Scientist: The target is large ribosomal subunit protein uL16: MLSPKRVKYRKVQKGKGNEKGVAQRGAQIAFGSFGIKTLDQGWITSRQIEAARVAVTRYMKREGQIWIRMFPDKPITKKPAEVRMGKGKGSPEYWVAPVKPGKILFEADGVPLEIAKEALRLAAQKLPVKTKFIVRRDYLEA

The starting binder is this minibinder: DEDEEDVEELIQHFLNWARHFAKADGMSPEDIKALSPRELFERLFAKLAAARDSETARYFLREAKRYYRKFLESQ

The two are predicted to dock like this:
């Protein structure tokens, strides 16, 4: 008879992007004066990260500096497991950065606020999540 | 200290990324656990350097090397 092992029942009813914990680091600006944070949970591909970085860099014309705060360290493979032979499983097709609401995605510095706000807005257009522009709490301009 | 906690977290992100690469290369979980942080960073450097069509991979290679140096200084 089918008797599933009575191990710790893991109630994993959530679909995508269910990472652990809420108090993850990276929810505050650490390097620059400006940034964007995600309002959504999701996966951001390495291609989307690159597109966003290019958008910021082109708008800022290599003035100032940017930081990428998300890491596309989750491999996504499309090869079926049954065709995997030899050493290793199928090669990853692409990589994604899992993000939770509140995660800082990009930071910028070395340019005026108006330039950073527009550059980061253009970057956000390349990303699959809603974002919010933020300013470092101790940024003093006046 | 405020930067040390962020530095430690970033070091761990890079180390975990290296472990994901090692797993994708077919290493067993036990062999991966035996890799030292230095070996993990070296594996990560090789993988990121090989991603020649990605400016983002070059960015992460520079960052990984910077945090590897910070890791060495903290040992």
């Amino acid at each position: 008879m089918l008797s599933p092992k009575r191990v710790k029942y893991r109630k994993v009813q959530k679909g995508k992007g269910n990472e652990k914990g809420v108090a993850q680091r990276g929810a505050q600006i650490a390097f620059g004066s400006f940034g964007i944070k995600t309002l959504d949970q999701g996966w951001i591909t390495s291609r989307q990260i690159e597109a966003a970085r290019v958008a910021v860099t082109r708008y800022m014309k290599r003035e100032g500096q940017i930081w990428i705060r998300m890491f596309p360290d989750k491999p996504i493979t499309k090869k079926p497991a049954e065709v995997r032979m030899g050493k290793g499983k199928g090669s990853p097709e692409y990589w994604v950065a899992p993000v939770k609401p509140g995660k800082i995605l990009f930071e910028a510095d070395g340019v005026p606020l108006e330039i950073a706000k527009e550059a980061l807005r253009l970057a956000a257009q390349k990303l699959p999540v809603k974002t919010k522009f933020i300013v470092r709490r101790d940024y003093l301009e006046a | 200290d405020e930067d040390e906690e962020d530095v430690e977290e970033l070091i761990q992100h890079f180390l975990n990324w290296a472990r994901h690469f090692a797993k994708a290369d077919g290493m067993s979980p036990e062999d991966i656990k035996a890799l030292s942080p230095r070996e993990l960073f070296e594996r990560l450097f090789a993988k990121l350097a090989a991603a020649r069509d990605s400016e983002t991979a070059r960015y992460f290679l520079r960052e990984a090397k910077r945090y590897y140096r910070k890791f060495l200084e903290s040992q």

Colleague: All the structures and binding effects described here are computer predictions, not laboratory measurements.

Scientist: The first variant changes L to Y at position 10, F to K at 14, D to E at 53 and E to Y at 55. What do the original residues touch?

Colleague: In the binder's first helix, L10 rests against target F31 and F71, and F14 against F71. D53, in a loop, has no lasting partner, while E55 in the fourth helix bonds to target R53 and the backbone of E50. The variant comes out behind in the prediction, with no reliable placement. Putting a charge beside an aromatic patch or removing a salt bridge could each be responsible.

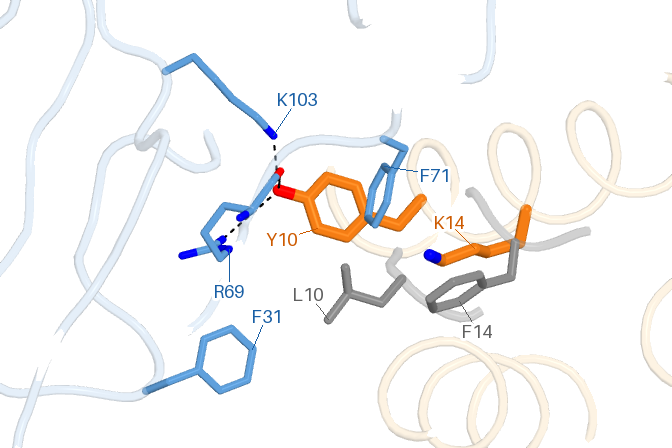
L to Y at 10 and F to K at 14 near target F31 and F71, with old side chains gray, new ones orange and target residues blue. Only one of the repeated predictions is pictured each time, with dashes for its possible hydrogen bonds; a bond that most other predictions lack is treated as absent in the text.

Scientist: What about E to Q at position 5, with L to M at 10?

Colleague: E5 makes no regular contact, and L10 meets target F31 and F71. The modelled interface is essentially unchanged. M10 keeps only F71, and binder T56 gains a hydrogen bond to target E50. Methionine seems an acceptable nonpolar substitute, but the baseline remains the starting design.

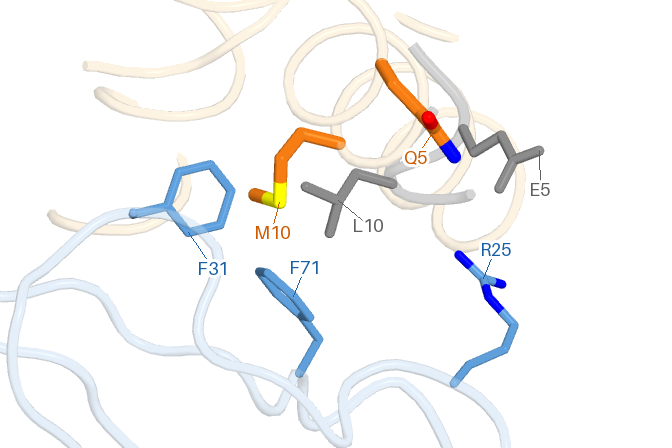
L to M at 10 and E to Q at 5, with target R25, F31 and F71.

Scientist: And L to M at position 10 with F to Y at 60?

Colleague: Alongside L10's aromatic contacts, F60 in the fourth helix lies against target I68, F71 and P72. The modelled interface improves, and both mutations enter the baseline. Y60 keeps those neighbours and adds a hydrogen bond to the backbone of target M70, though binder H13 loses F71. Since M10 made little difference in the previous pairing, the new hydroxyl is the likelier cause.

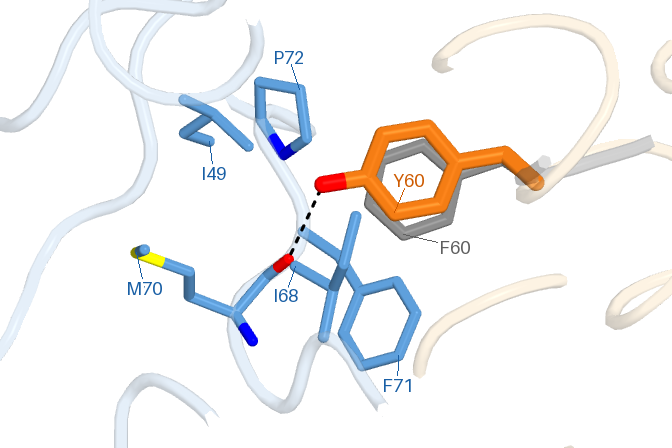
F to Y at 60, with target I68, M70, F71 and P72.

Scientist: Next come E to S at position 2, E to Q at 9, F to M at 21 and Y to F at 59.

Colleague: E2, near the binder's tip, touches target F31. E9 meets R25 and F21 meets W95, while Y59 lies against W67 and I68 and hydrogen-bonds to I68's backbone. This variant falls far behind in the prediction and finds no dependable position. Phenylalanine lacks the hydroxyl for that bond, although the other mutations may contribute.

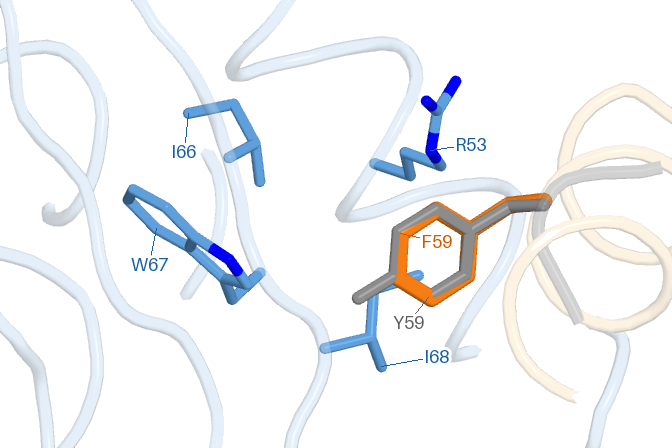
Y to F at 59, with target R53, W67 and I68.

Scientist: How about H to Y at position 20 and Y to V at 60?

Colleague: H20, in the first helix, bonds to the backbone of target D73 and touches P75 and W95. Y60 holds its nonpolar site and the M70 bond. The modelled interface deteriorates sharply, leaving the binder's location uncertain. Valine has neither tyrosine's reach nor its hydroxyl, and a larger ring at 20 may fit poorly.

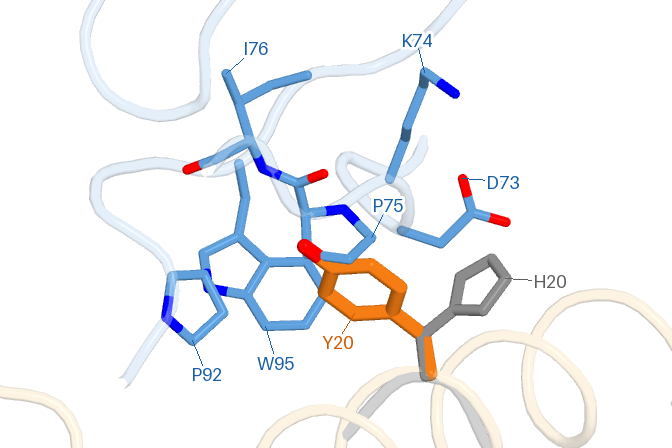
H to Y at 20, overlaid on the baseline pose, with target D73, P75 and W95.

Scientist: Suppose S becomes D at position 54 and R becomes Y at 62.

Colleague: Loop residue S54 only grazes target E50, and the binder's R62 has no regular partner. The pair comes out far behind in the prediction, without a trustworthy pose. Aspartate might be repelled by E50, but such sparse contacts don't explain so large a loss.

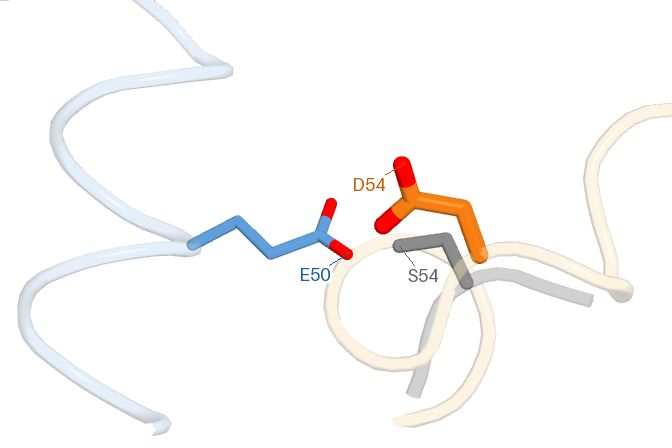
S to D at 54, overlaid on the baseline pose, with target E50.

Scientist: What happens with E to L at position 9 and R to L at 62?

Colleague: E9 leans on target R25, while binder R62 has no stable contact. The modelled interface deteriorates. Neither leucine engages the target, so the R25 contact goes unreplaced. An acidic side chain probably suits that basic neighbourhood better.

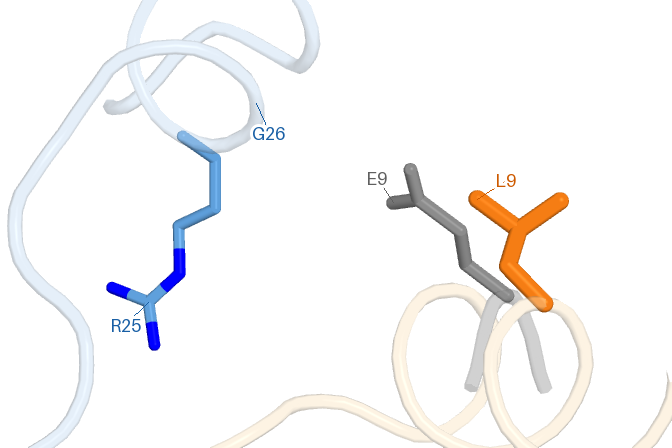
E to L at 9, with target R25 and G26.

Scientist: Take H to M at position 20 and Y to L at 59.

Colleague: Both original residues bond to the target's backbone, H20 at D73 and Y59 at I68. In the prediction this variant lands far behind, with no convincing docked arrangement. Neither replacement can supply the same side-chain hydrogen bond, though the pairing hides which change matters more.

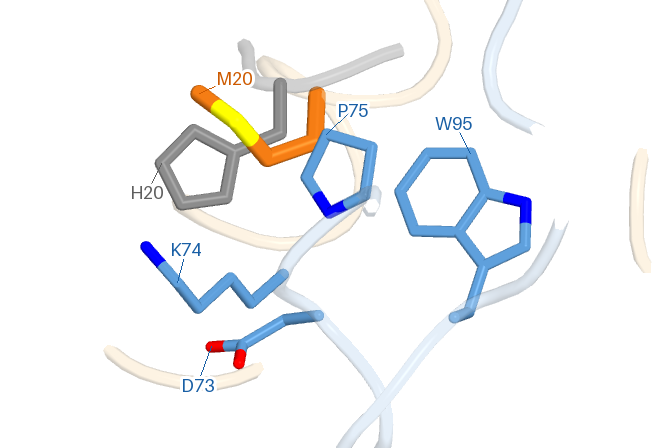
H to M at 20, with target D73, P75 and W95.

Scientist: And F to R at position 21 with Y to A at 59?

Colleague: F21 sits against target W95, and Y59 against W67 and I68. The modelled interface deteriorates severely, and the binder cannot be placed with confidence. Both aromatic rings are gone, one exchanged for a charge and the other for a methyl group, which plausibly weakens the packing of both helices.

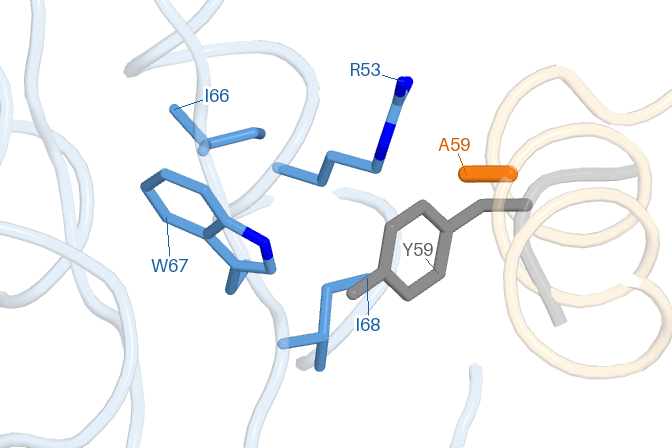
Y to A at 59, with target R53, W67 and I68.

Scientist: What of E to Q at position 2 and Y to V at 67?

Colleague: Both binder residues adjoin target F31, Y67 only faintly. The prediction comes out about level, so neither mutation is kept. Q2 skims target Q28 and I29, and V67 has no lasting contact. Binder E9 gains salt bridges to R69 and K103, and H13 regains F71 as W17 loses it. The mutated positions look peripheral.

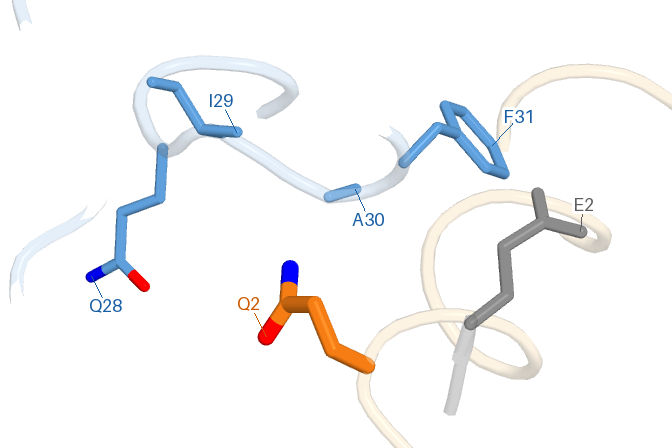
E to Q at 2, with target Q28, I29 and F31.

Scientist: Now E to I at position 9, D to Q at 25, E to D at 55 and Y to F at 59.

Colleague: E9 touches target R25, binder D25 has no fixed partner, E55 pairs with the target's R53 and R62, and Y59 bonds to I68. The modelled interface deteriorates greatly, with no credible pose. Losing the acid at 9 and the hydroxyl at 59 are recurring suspects, but neither is isolated.

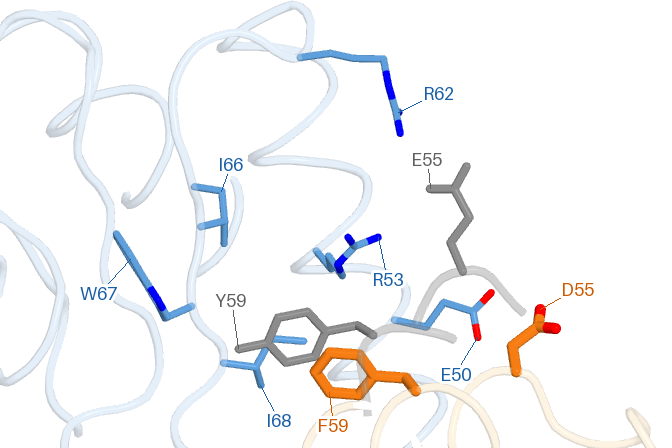
Y to F at 59 and E to D at 55, overlaid on the baseline pose, with target R53, R62 and I68.

Scientist: Then D to P at position 3, H to G at 13, F to H at 14 and H to A at 20?

Colleague: D3 has no regular contact, H13 just reaches target D73, F14 meets F71, and H20 bonds to D73 beside P75 and W95. The variant comes out far ahead in the prediction and becomes the baseline. The binder shifts: P3 touches target A30, G13 brushes F71, H14 retains F71, and A20 sits against D73 and W95. Binder D6 gains contact with A30 and F31 and a salt bridge to R69, while W17 leaves W95. Smaller side chains at 13 and 20 may let the helix settle better, though no single mutation can take the credit. H20's hydrogen bond is evidently dispensable in this combination.

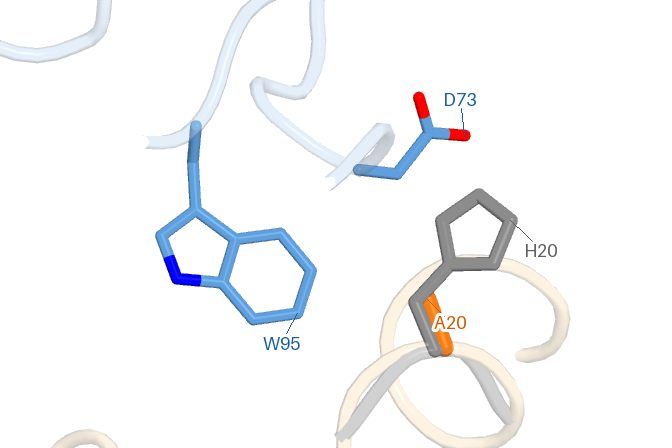
H to A at 20, with the earlier binder overlaid on the variant's pose, beside target D73 and W95.

Scientist: What about E to G at position 8 and E to D at 55?

Colleague: E8 lightly touches target R25, and E55 bridges to the target's R53 and R62. The modelled interface holds about steady, and the baseline stays. G8 makes no contact, while the shorter D55 retains only R53, suggesting that the bridge to target R62 matters little.

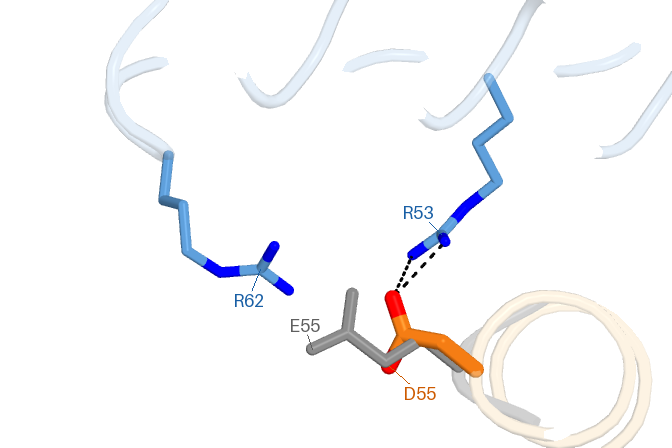
E to D at 55, with target R53 and R62.

Scientist: Consider A to W at position 20 and Y to L at 59.

Colleague: A20 adjoins target D73 and W95. Y59 now lies against R53 and I68, still bonded to I68's backbone. The prediction puts this variant far behind and gives no reliable pose. Tryptophan may crowd a site that accommodates alanine, and leucine again removes the hydrogen bond at 59.

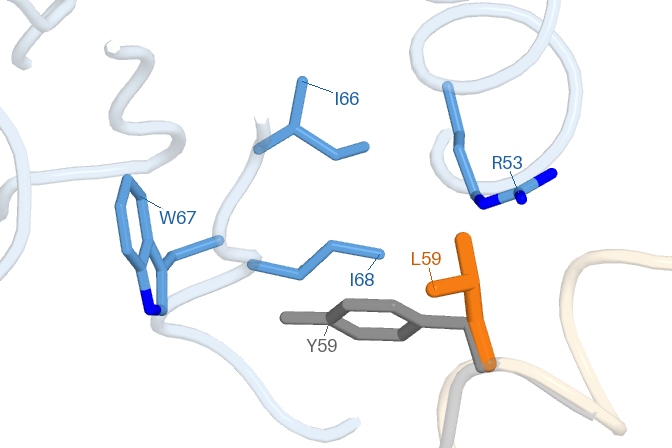
Y to L at 59, overlaid on the baseline pose, with target R53 and I68.

Scientist: How about E to R at position 2, E to H at 9, M to R at 10 and H to L at 14?

Colleague: E2 touches target F31, M10 touches F31 and F71, and H14 touches F71. E9 meets R25, bonds to G26's backbone and forms salt bridges with R69 and K103. The modelled interface deteriorates heavily. L14 keeps F71, H9 bonds to R25, and R10 keeps its aromatic neighbours and bonds to I68's backbone. But the salt bridges vanish, R2 approaches target R136, R10 approaches R69, and binder P3, D6 and A20 lose contacts. Repulsion from this basic surface probably outweighs the new bonds.

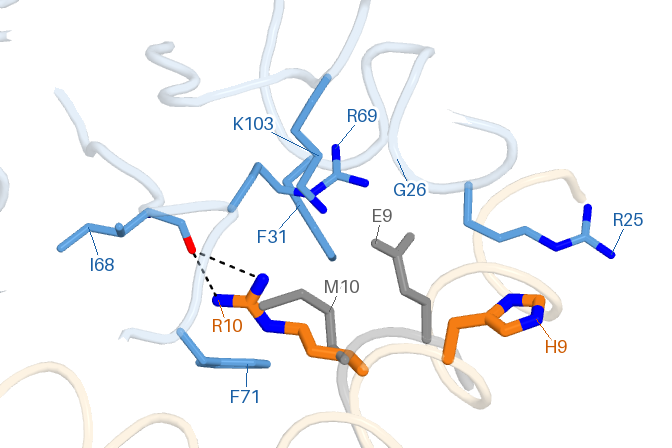
M to R at 10 and E to H at 9, with target R25, F31, R69, F71 and K103.

Scientist: And D to A at position 6 with Y to A at 59?

Colleague: D6, in the first helix, touches target A30 and F31 and pairs with R69, while Y59 meets R53 and I68. This one finishes far behind in the prediction. The binder moves, with A6 keeping only F31, A59 only R53, and E9 slipping off R25. Each helix loses a polar anchor, which likely explains the drop.

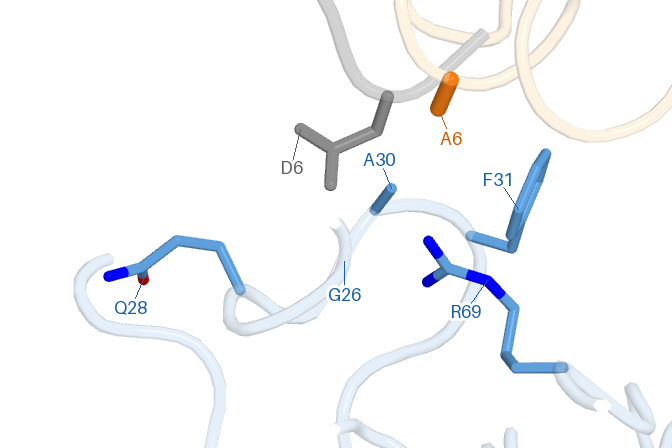
D to A at 6, with target A30, F31 and R69.

Scientist: What about E to S at position 55 and T to L at 56?

Colleague: In the fourth helix, E55 pairs with the target's R53 and R62, and T56 touches E50 and R53. The modelled interface improves, so both mutations join the baseline. S55 hydrogen-bonds to R53, while L56 spreads across S46, I49 and E50 on a target helix. Added nonpolar packing is a plausible cause, though the mutations appear only together.

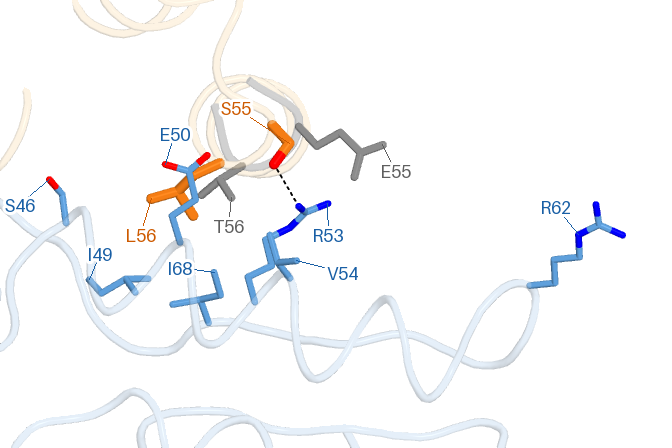
T to L at 56 and E to S at 55, with target S46, I49, E50 and R53.

Scientist: And A to R at position 20 with Y to A at 59?

Colleague: A20 rests on target W95, and Y59 still meets R53 and bonds to I68. The variant comes out far behind in the prediction. R20 touches D73 instead of W95, A59 keeps only R53, and binder Y60 loses F71. Removing Y59 may unsettle its neighbour too, although the long arginine could share the blame.

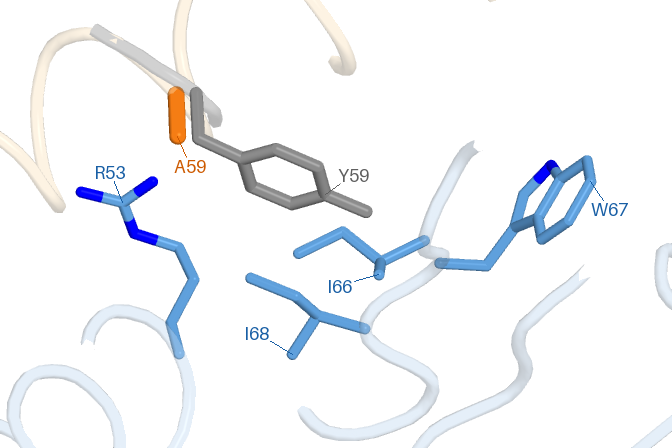
Y to A at 59, with target R53 and I68.

Scientist: Which design is best overall?

Colleague: The baseline that gained S55 and L56, which also carries P3, M10, G13, H14, A20 and Y60. It comes out far ahead of the start in the prediction, with a confidently modelled interface: DEPEEDVEEMIQGHLNWARAFAKADGMSPEDIKALSPRELFERLFAKLAAARDSSLARYYLREAKRYYRKFLESQ

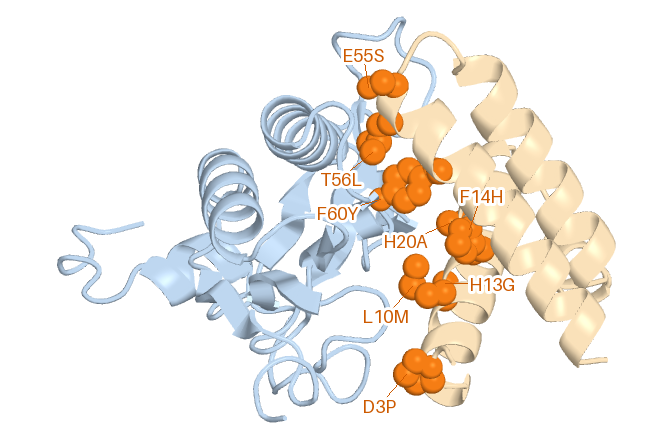
The final complex, with the target pale blue, the binder pale orange and side chains that differ from the start as orange spheres.

Scientist: So what does this target want from a binder?

Colleague: The predictions favor tyrosines at binder positions 59 and 60, combining ring packing with hydrogen bonds to the backbone of target I68 and M70. Every variant replacing Y59 falls far behind, though always with other mutations present. Nearby, they favor leucine at 56 against target I49, with serine at 55 bonding to R53.

Along the first helix, they favor acids at 6 and 9 facing target R69 and K103, and a nonpolar residue at 10 against F31 and F71. Rings at 14, 17 and 21 cover the stretch from target F71 to W95, with A24 against P92, and small residues at 13 and 20 appear to suit the fit. The changes to avoid are positive charge at 2 and 10, bulky replacements at 20, and loss of either tyrosine's hydroxyl.